# Redesigning an antibody against a P-II nitrogen regulator

The target is a P-II family nitrogen regulator from Bacillota.

Target sequence: MDMLMIILNNEEDTDPVLQGLLDIGVRGATIIESTGMGRTLCTKVPMFGGLRTLFQECRPTNKTIFSVIRTKEKLREAIEFINSKLNLEKPGTGFMFVLPVSEAYGFASALDSEQK

Starting Fv, with heavy (HC) and light (LC) chains each numbered sequentially: VH: EVQLQQSGPELVQPGASVKISCKTSGYNHNYYKFHWVKQSHGKSLEWIGGILQLIEKKSYKQSFKDKATLTVDKSSSTAYMELNSLTSEDSAVYYCATRGLLYWGQGTLVTVSA VL: DILLTQSPAILSVSPGERVSFSCRASQSVYDELHWFQQRINGSPRLLIEYASTLVSGIPSRFSGSGSGTDFTLTINSVESEDIADYYCQQDEESPWTFGSGTKLEIK

Co-folded model of the target and the binder:
Amino acid sequence: MDMLMIILNNEEDTDPVLQGLLDIGVRGATIIESTGMGRTLCTKVPMFGGLRTLFQECRPTNKTIFSVIRTKEKLREAIEFINSKLNLEKPGTGFMFVLPVSEAYGFASALDSEQK
Amino acid sequence: EVQLQQSGPELVQPGASVKISCKTSGYNHNYYKFHWVKQSHGKSLEWIGGILQLIEKKSYKQSFKDKATLTVDKSSSTAYMELNSLTSEDSAVYYCATRGLLYWGQGTLVTVSA
Amino acid sequence: DILLTQSPAILSVSPGERVSFSCRASQSVYDELHWFQQRINGSPRLLIEYASTLVSGIPSRFSGSGSGTDFTLTINSVESEDIADYYCQQDEESPWTFGSGTKLEIK
């Protein structure tokens, strides 16, 4: 089984990617707010009055989406969908990669089988 | 929420072809994956295949590869299934579905008369 | 192809009774097992996805359990509107397959 990791730099891409993955049958993706080595940081300073307006900086953030996928067929379909939906070769869009998963635990179905 | 509207019932002669449509309504986008399911009278459900709209990638159950042809109109989010060389064994209700099998069309009755 | 065997073919119970539907897969489908309700003249309706997750809008009297090869759908207090055919379905491996169904009858 494999973990598909997707890093999205544009906020507007998150929902289309998630909805397309659901349509393919990729269940349960985890979304992490993340920060890359981006050159721009925006910081909102929680201060009274005018000081807040002087320090309207934003930390550039991206979304990291990952899901464990058991079958090569579903993994290939997900990769092809994302490549077609997004232009990952365009600078600043994001990237994705696959990691092997040797073992996974914590499935609710295992707990159900032990319930007495 | 997504609604799927299928074309109406078909009464056809053996050897003919029929093309069933499945149109989405509600939130409109171009990356649905459509599935087609056959249900013969008094029998269980049988998956025919699916088509991913954005890339037009098709998958078929082997027994339907020569029977069914799946297509999609990307701009209208409408999926089509064409059944060819119809026989009485093809008489059934045919469903489309999307978001896996979460949203279903109302079904299309195909009757192949002798 | 993964064969899904549902038993029994017919369940007949009184309103308010607890009922369970059985589905057995010919090989492990992990938790990629889903349950559907089909009322007469209706389309299938997804009740439980991924063995145990209740679909939004489905009454809480429905629940699912199991993993691997043995799965159970349970209605903890049957109501008259639950008269239907019930199917299990797997999407772990292509082709996707359905069980033969269990008909629920209310006495």

Every structure and effect on binding here is a computational prediction, not a measurement.

## 1. HC Y32I + HC L54R

Before this pair goes on the order sheet, does it hurt binding?

Result: Yes, predicted binding suffers. HC Leu54 lies against target Phe81, Ser84 and Lys85, and arginine trades that packing for a hydrogen bond to the Ser84 backbone. HC residue 32 only grazes target Asp23 either way. Lost hydrophobic contact is the likelier cause, though the pairing leaves that open.

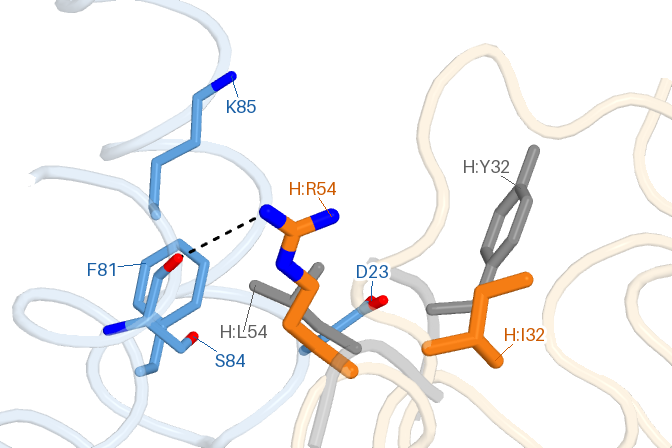
HC L54R + HC Y32I near target Asp23, Phe81, Ser84 and Lys85, with old side chains gray, new ones orange and target residues blue. Each close-up shows one of several predicted models, with close polar atoms joined by dashes; the text goes by what most predictions agree on, which may be fewer bonds.

## 2. HC N30W

Give me a call on HC N30W: keep, cut, or indifferent?

Result: Cut; modelled binding worsens. HC Asn30 just brushes target Lys85. The tryptophan cannot be placed reliably, so its contacts offer no explanation.

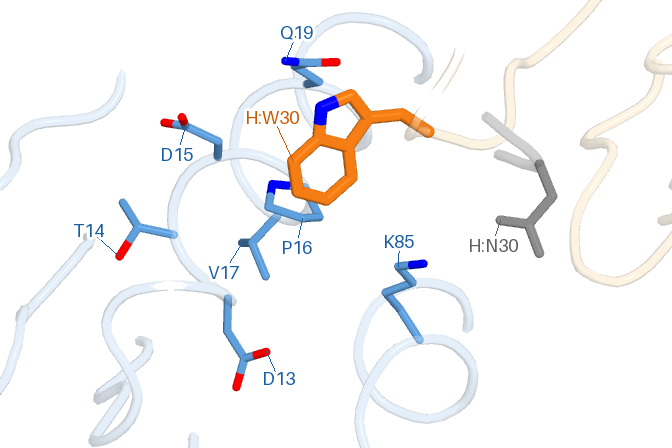
HC N30W laid onto the parent's pose, near target Pro16, Gln19 and Lys85.

## 3. LC Y30R

Which label fits LC Y30R: beneficial, detrimental, or neutral?

Result: Strongly detrimental, by prediction. LC Tyr30 rests against target Arg70. The new arginine's position is uncertain, but replacing a ring with a positive charge beside another positive charge plausibly turns packing into repulsion.

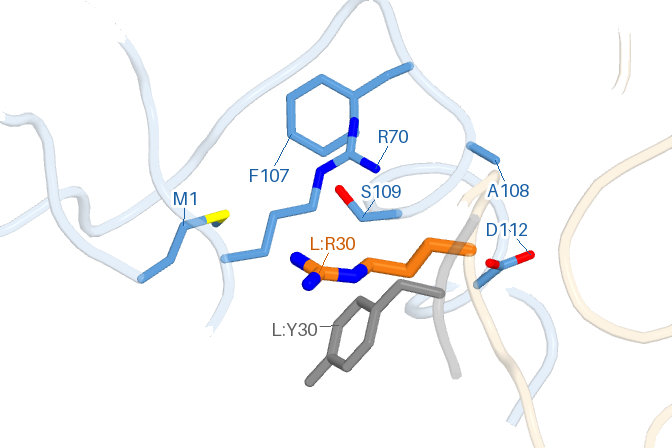
LC Y30R near target Arg70 and Phe107.

## 4. LC W96Y

Does LC W96Y hurt binding to the target?

Result: No, it is predicted to help, and this mutant becomes the parent. LC Trp96 has no consistent target contact, and tyrosine only skims target Ile24. Elsewhere, LC Asp91 gains a backbone hydrogen bond with target Lys74 and LC Tyr30 reaches target Ala110, while some HC packing disappears. The smaller ring may let neighboring loops settle differently.

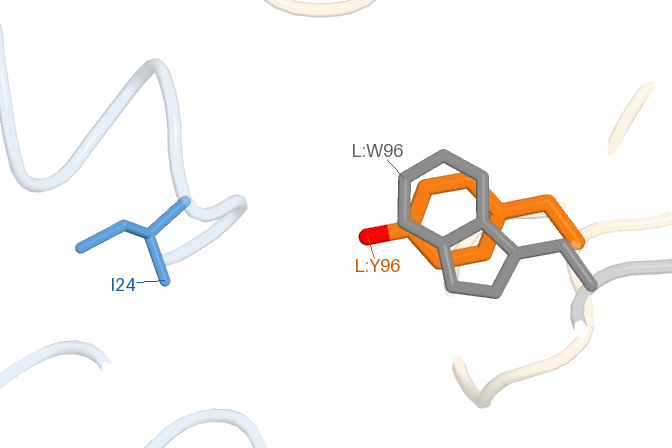
LC W96Y near target Ile24.

## 5. LC S94T

What is your call on LC S94T: keep, cut, or indifferent?

Result: Indifferent; computed binding is flat, and the parent stays. LC Ser94 hardly reaches target Glu73, whereas threonine packs against it and forms a hydrogen bond. LC Tyr30 loses target Ala110, perhaps offsetting the gain.

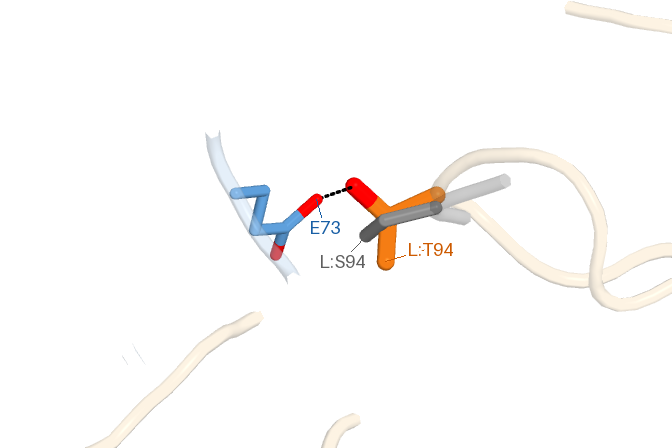
LC S94T beside target Glu73.

## 6. HC G100N

Is HC G100N beneficial, detrimental, or neutral?

Result: Beneficial in the model, making this the new parent. HC Gly100 only grazes target Asp23, while asparagine settles against target Gly25, probably filling empty space. HC Arg99 also gains packing with Asp23, and LC Asp31 and LC Asp91 gain salt bridges to target Arg70 and Lys74, respectively.

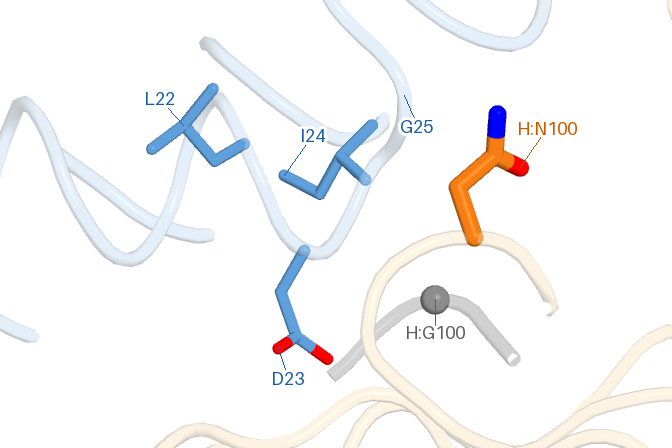
HC G100N with target Leu22, Asp23, Ile24 and Gly25.

## 7. LC E92Y

Before we order LC E92Y, does it weaken binding?

Result: No, the prediction is essentially neutral, and the parent stays. LC Glu92 gives up its salt bridge to target Arg70, as does LC Glu32. New packing may compensate: tyrosine meets target Thr71, and HC Arg99 meets target Leu22.

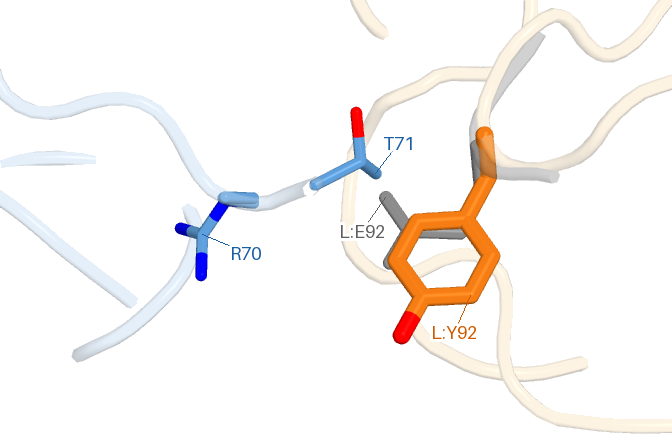
LC E92Y beside target Arg70 and Thr71.

## 8. HC Y32F

Keep, cut, or indifferent: where does HC Y32F fall?

Result: Indifferent; predicted binding holds level, and tyrosine stays. Either ring only brushes target Asp23, so the hydroxyl seems to contribute little in this pose.

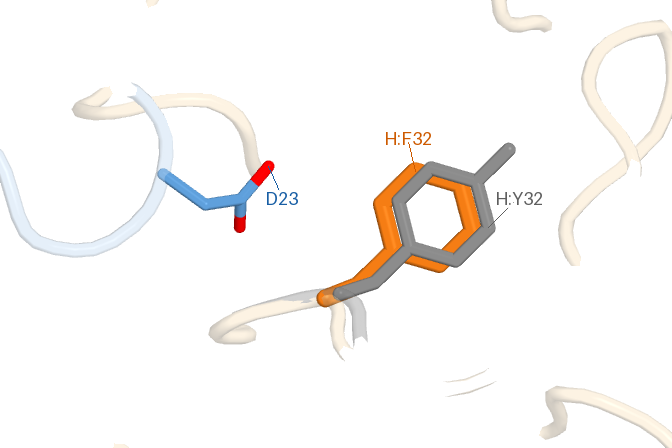
HC Y32F near target Asp23.

## 9. HC Y31F + LC D91R

Can you choose one label for this pair: beneficial, detrimental, or neutral?

Result: Beneficial, as computed, and both substitutions enter the parent. HC Tyr31 packs against target Pro16, Gln19, Phe81 and Lys85, yet phenylalanine merely skims target Asp23. LC Arg91 forfeits the aspartate's salt bridge to target Lys74.

The gains lie with the neighbors: HC Asn28 and HC Asn30 form backbone hydrogen bonds with target Gln19, and HC Tyr32 now packs against it. This suggests that the first HC binding loop rearranges into a better fit.

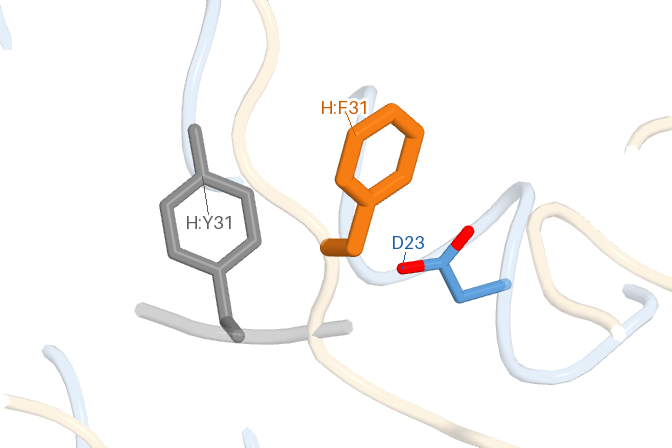
HC Y31F near target Asp23, with the old binder laid onto the new pose.

## 10. LC S94T

On this parent, does LC S94T hurt binding?

Result: No, it is again neutral in the model, and serine stays. This time both side chains scarcely reach target Glu73. HC Leu52 picks up target Phe81 without evident benefit.

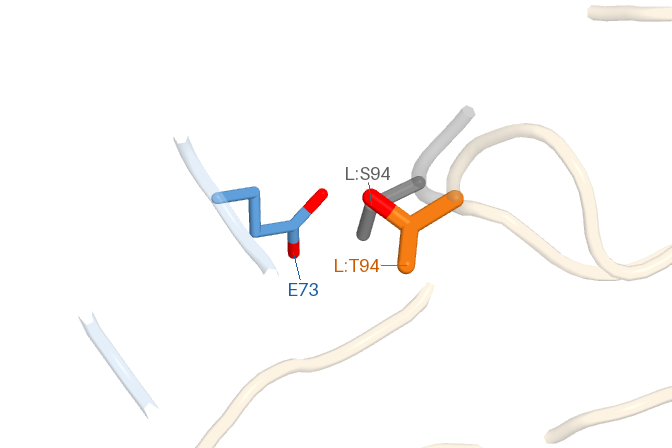
LC S94T near target Glu73.

## 11. LC R91D

Your call on the reversion LC R91D: keep, cut, or indifferent?

Result: Indifferent; expected binding is flat, so arginine stays. Aspartate restores the salt bridge to target Lys74, while LC Asp31 loses its bridge to target Arg70. Because the advantage of mutant 9 survives this reversion, HC Y31F appears to be its source.

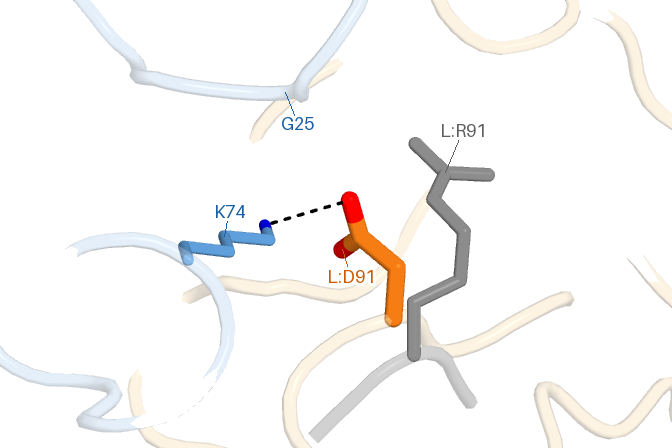
LC R91D with target Gly25 and Lys74.

## 12. LC E93Y

Would you label LC E93Y beneficial, detrimental, or neutral?

Result: Neutral by prediction, leaving the parent unchanged. Neither side chain keeps contact with the target, which probably explains why swapping a charge for a ring matters so little.

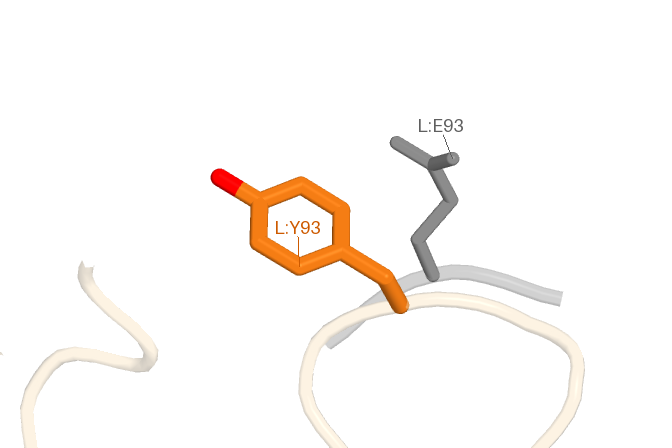
LC E93Y, with no target residue close enough to draw.

## 13. HC Y32G + LC Y30D

Before these two go on the order sheet, do they hurt binding?

Result: Yes, predicted binding suffers badly. In this parent, HC Tyr32 packs against target Gln19, Gly20 and Phe81 and makes a backbone hydrogen bond with target Asp23. Glycine keeps only a glancing contact with Asp23. LC Asp30 retains the tyrosine's packing against target Arg70 and adds a salt bridge. Suspicion therefore falls on the glycine, although neither substitution is tested alone.

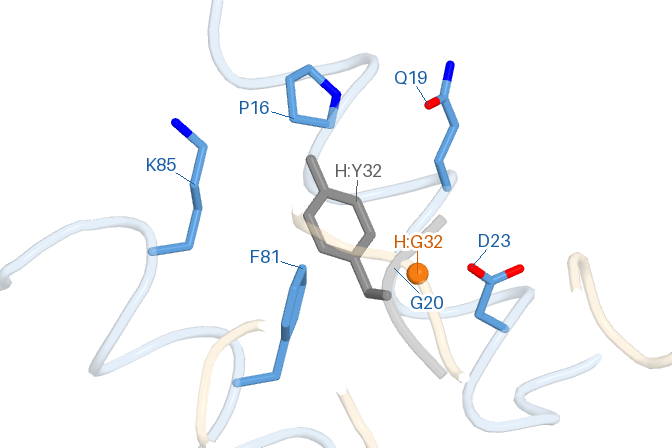
HC Y32G with target Gln19, Gly20, Asp23 and Phe81.

## 14. HC Y32I

What about HC Y32I alone: keep, cut, or indifferent?

Result: Cut; computed binding worsens. Isoleucine loses the tyrosine's packing and only grazes target Asp23. HC Phe31 takes over target Gln19, Gly20 and Phe81, but HC Asn28 and HC Asn30 lose their hydrogen bonds to Gln19. Hydrophobicity alone seems insufficient to hold the loop's arrangement.

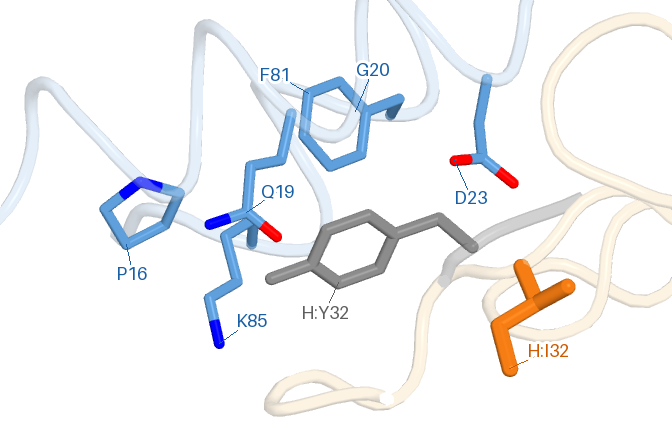
HC Y32I with target Gln19, Gly20, Asp23 and Phe81.

## 15. HC Y32P

Which label goes on HC Y32P: beneficial, detrimental, or neutral?

Result: Severely detrimental in the model. Proline contacts target Asp23, Ile24 and Phe81 but misses the tyrosine's partners Gln19 and Gly20. Backbone hydrogen bonds vanish from HC Asn28 and HC Asn30 to target Gln19, and from HC Lys33 to target Asp23. Proline's rigid ring likely distorts the loop.

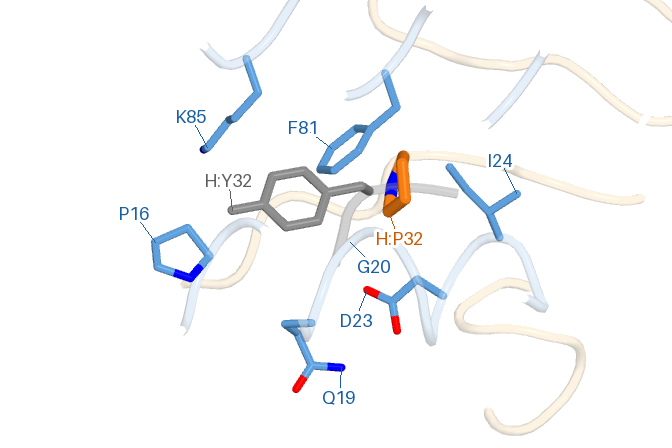
HC Y32P with target Gln19, Asp23, Ile24 and Phe81.

## What does this target want from a binder?

The best design is mutant 9, carrying HC Y31F + HC G100N + LC D91R + LC W96Y. Its predicted binding is far better than the start's, with moderate confidence in the interface.

Final sequence: VH: EVQLQQSGPELVQPGASVKISCKTSGYNHNFYKFHWVKQSHGKSLEWIGGILQLIEKKSYKQSFKDKATLTVDKSSSTAYMELNSLTSEDSAVYYCATRNLLYWGQGTLVTVSA VL: DILLTQSPAILSVSPGERVSFSCRASQSVYDELHWFQQRINGSPRLLIEYASTLVSGIPSRFSGSGSGTDFTLTINSVESEDIADYYCQQREESPYTFGSGTKLEIK

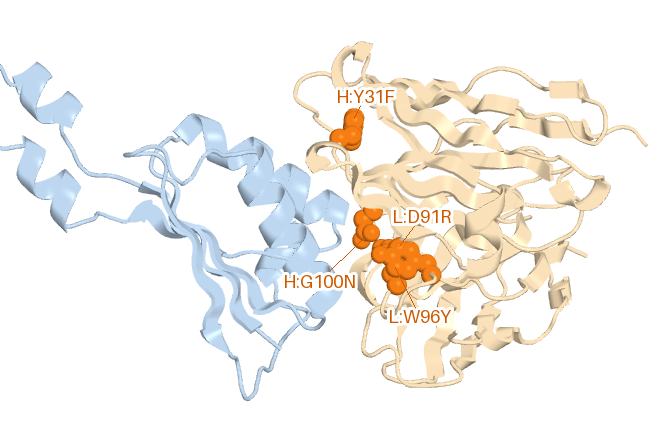
The final complex, with target pale blue, binder pale orange and side chains that differ from the start as orange spheres.

Along the target's helices, the predictions favor close packing supported by backbone hydrogen bonds. With phenylalanine at HC 31, HC Tyr32 covers target Gln19, Gly20 and Phe81, while HC Asn28 and HC Asn30 secure Gln19. Aliphatic HC Leu52, HC Leu54 and HC Ile55 cover the surface around target Ile24, Glu80 and Phe81. Asparagine at HC 100 and tyrosine at LC 96 are also preferred.

The favored design complements the target's charges too. HC Arg99, HC Lys33 and HC Lys57 pair with target Asp23, Glu77 and Glu80, respectively. Acidic LC Asp31, LC Glu32 and LC Glu92 face the basic patch of target Arg27, Arg70 and Lys74, where LC Tyr30 and LC Tyr50 lie against the arginines. Not every salt bridge is essential, as LC 91 and LC 92 tolerate the changes tried.

The predictions disfavor arginine at LC 30, tryptophan at HC 30, and isoleucine or proline at HC 32. Glycine at HC 32 and arginine at HC 54 are also suspect, though seen only in pairs.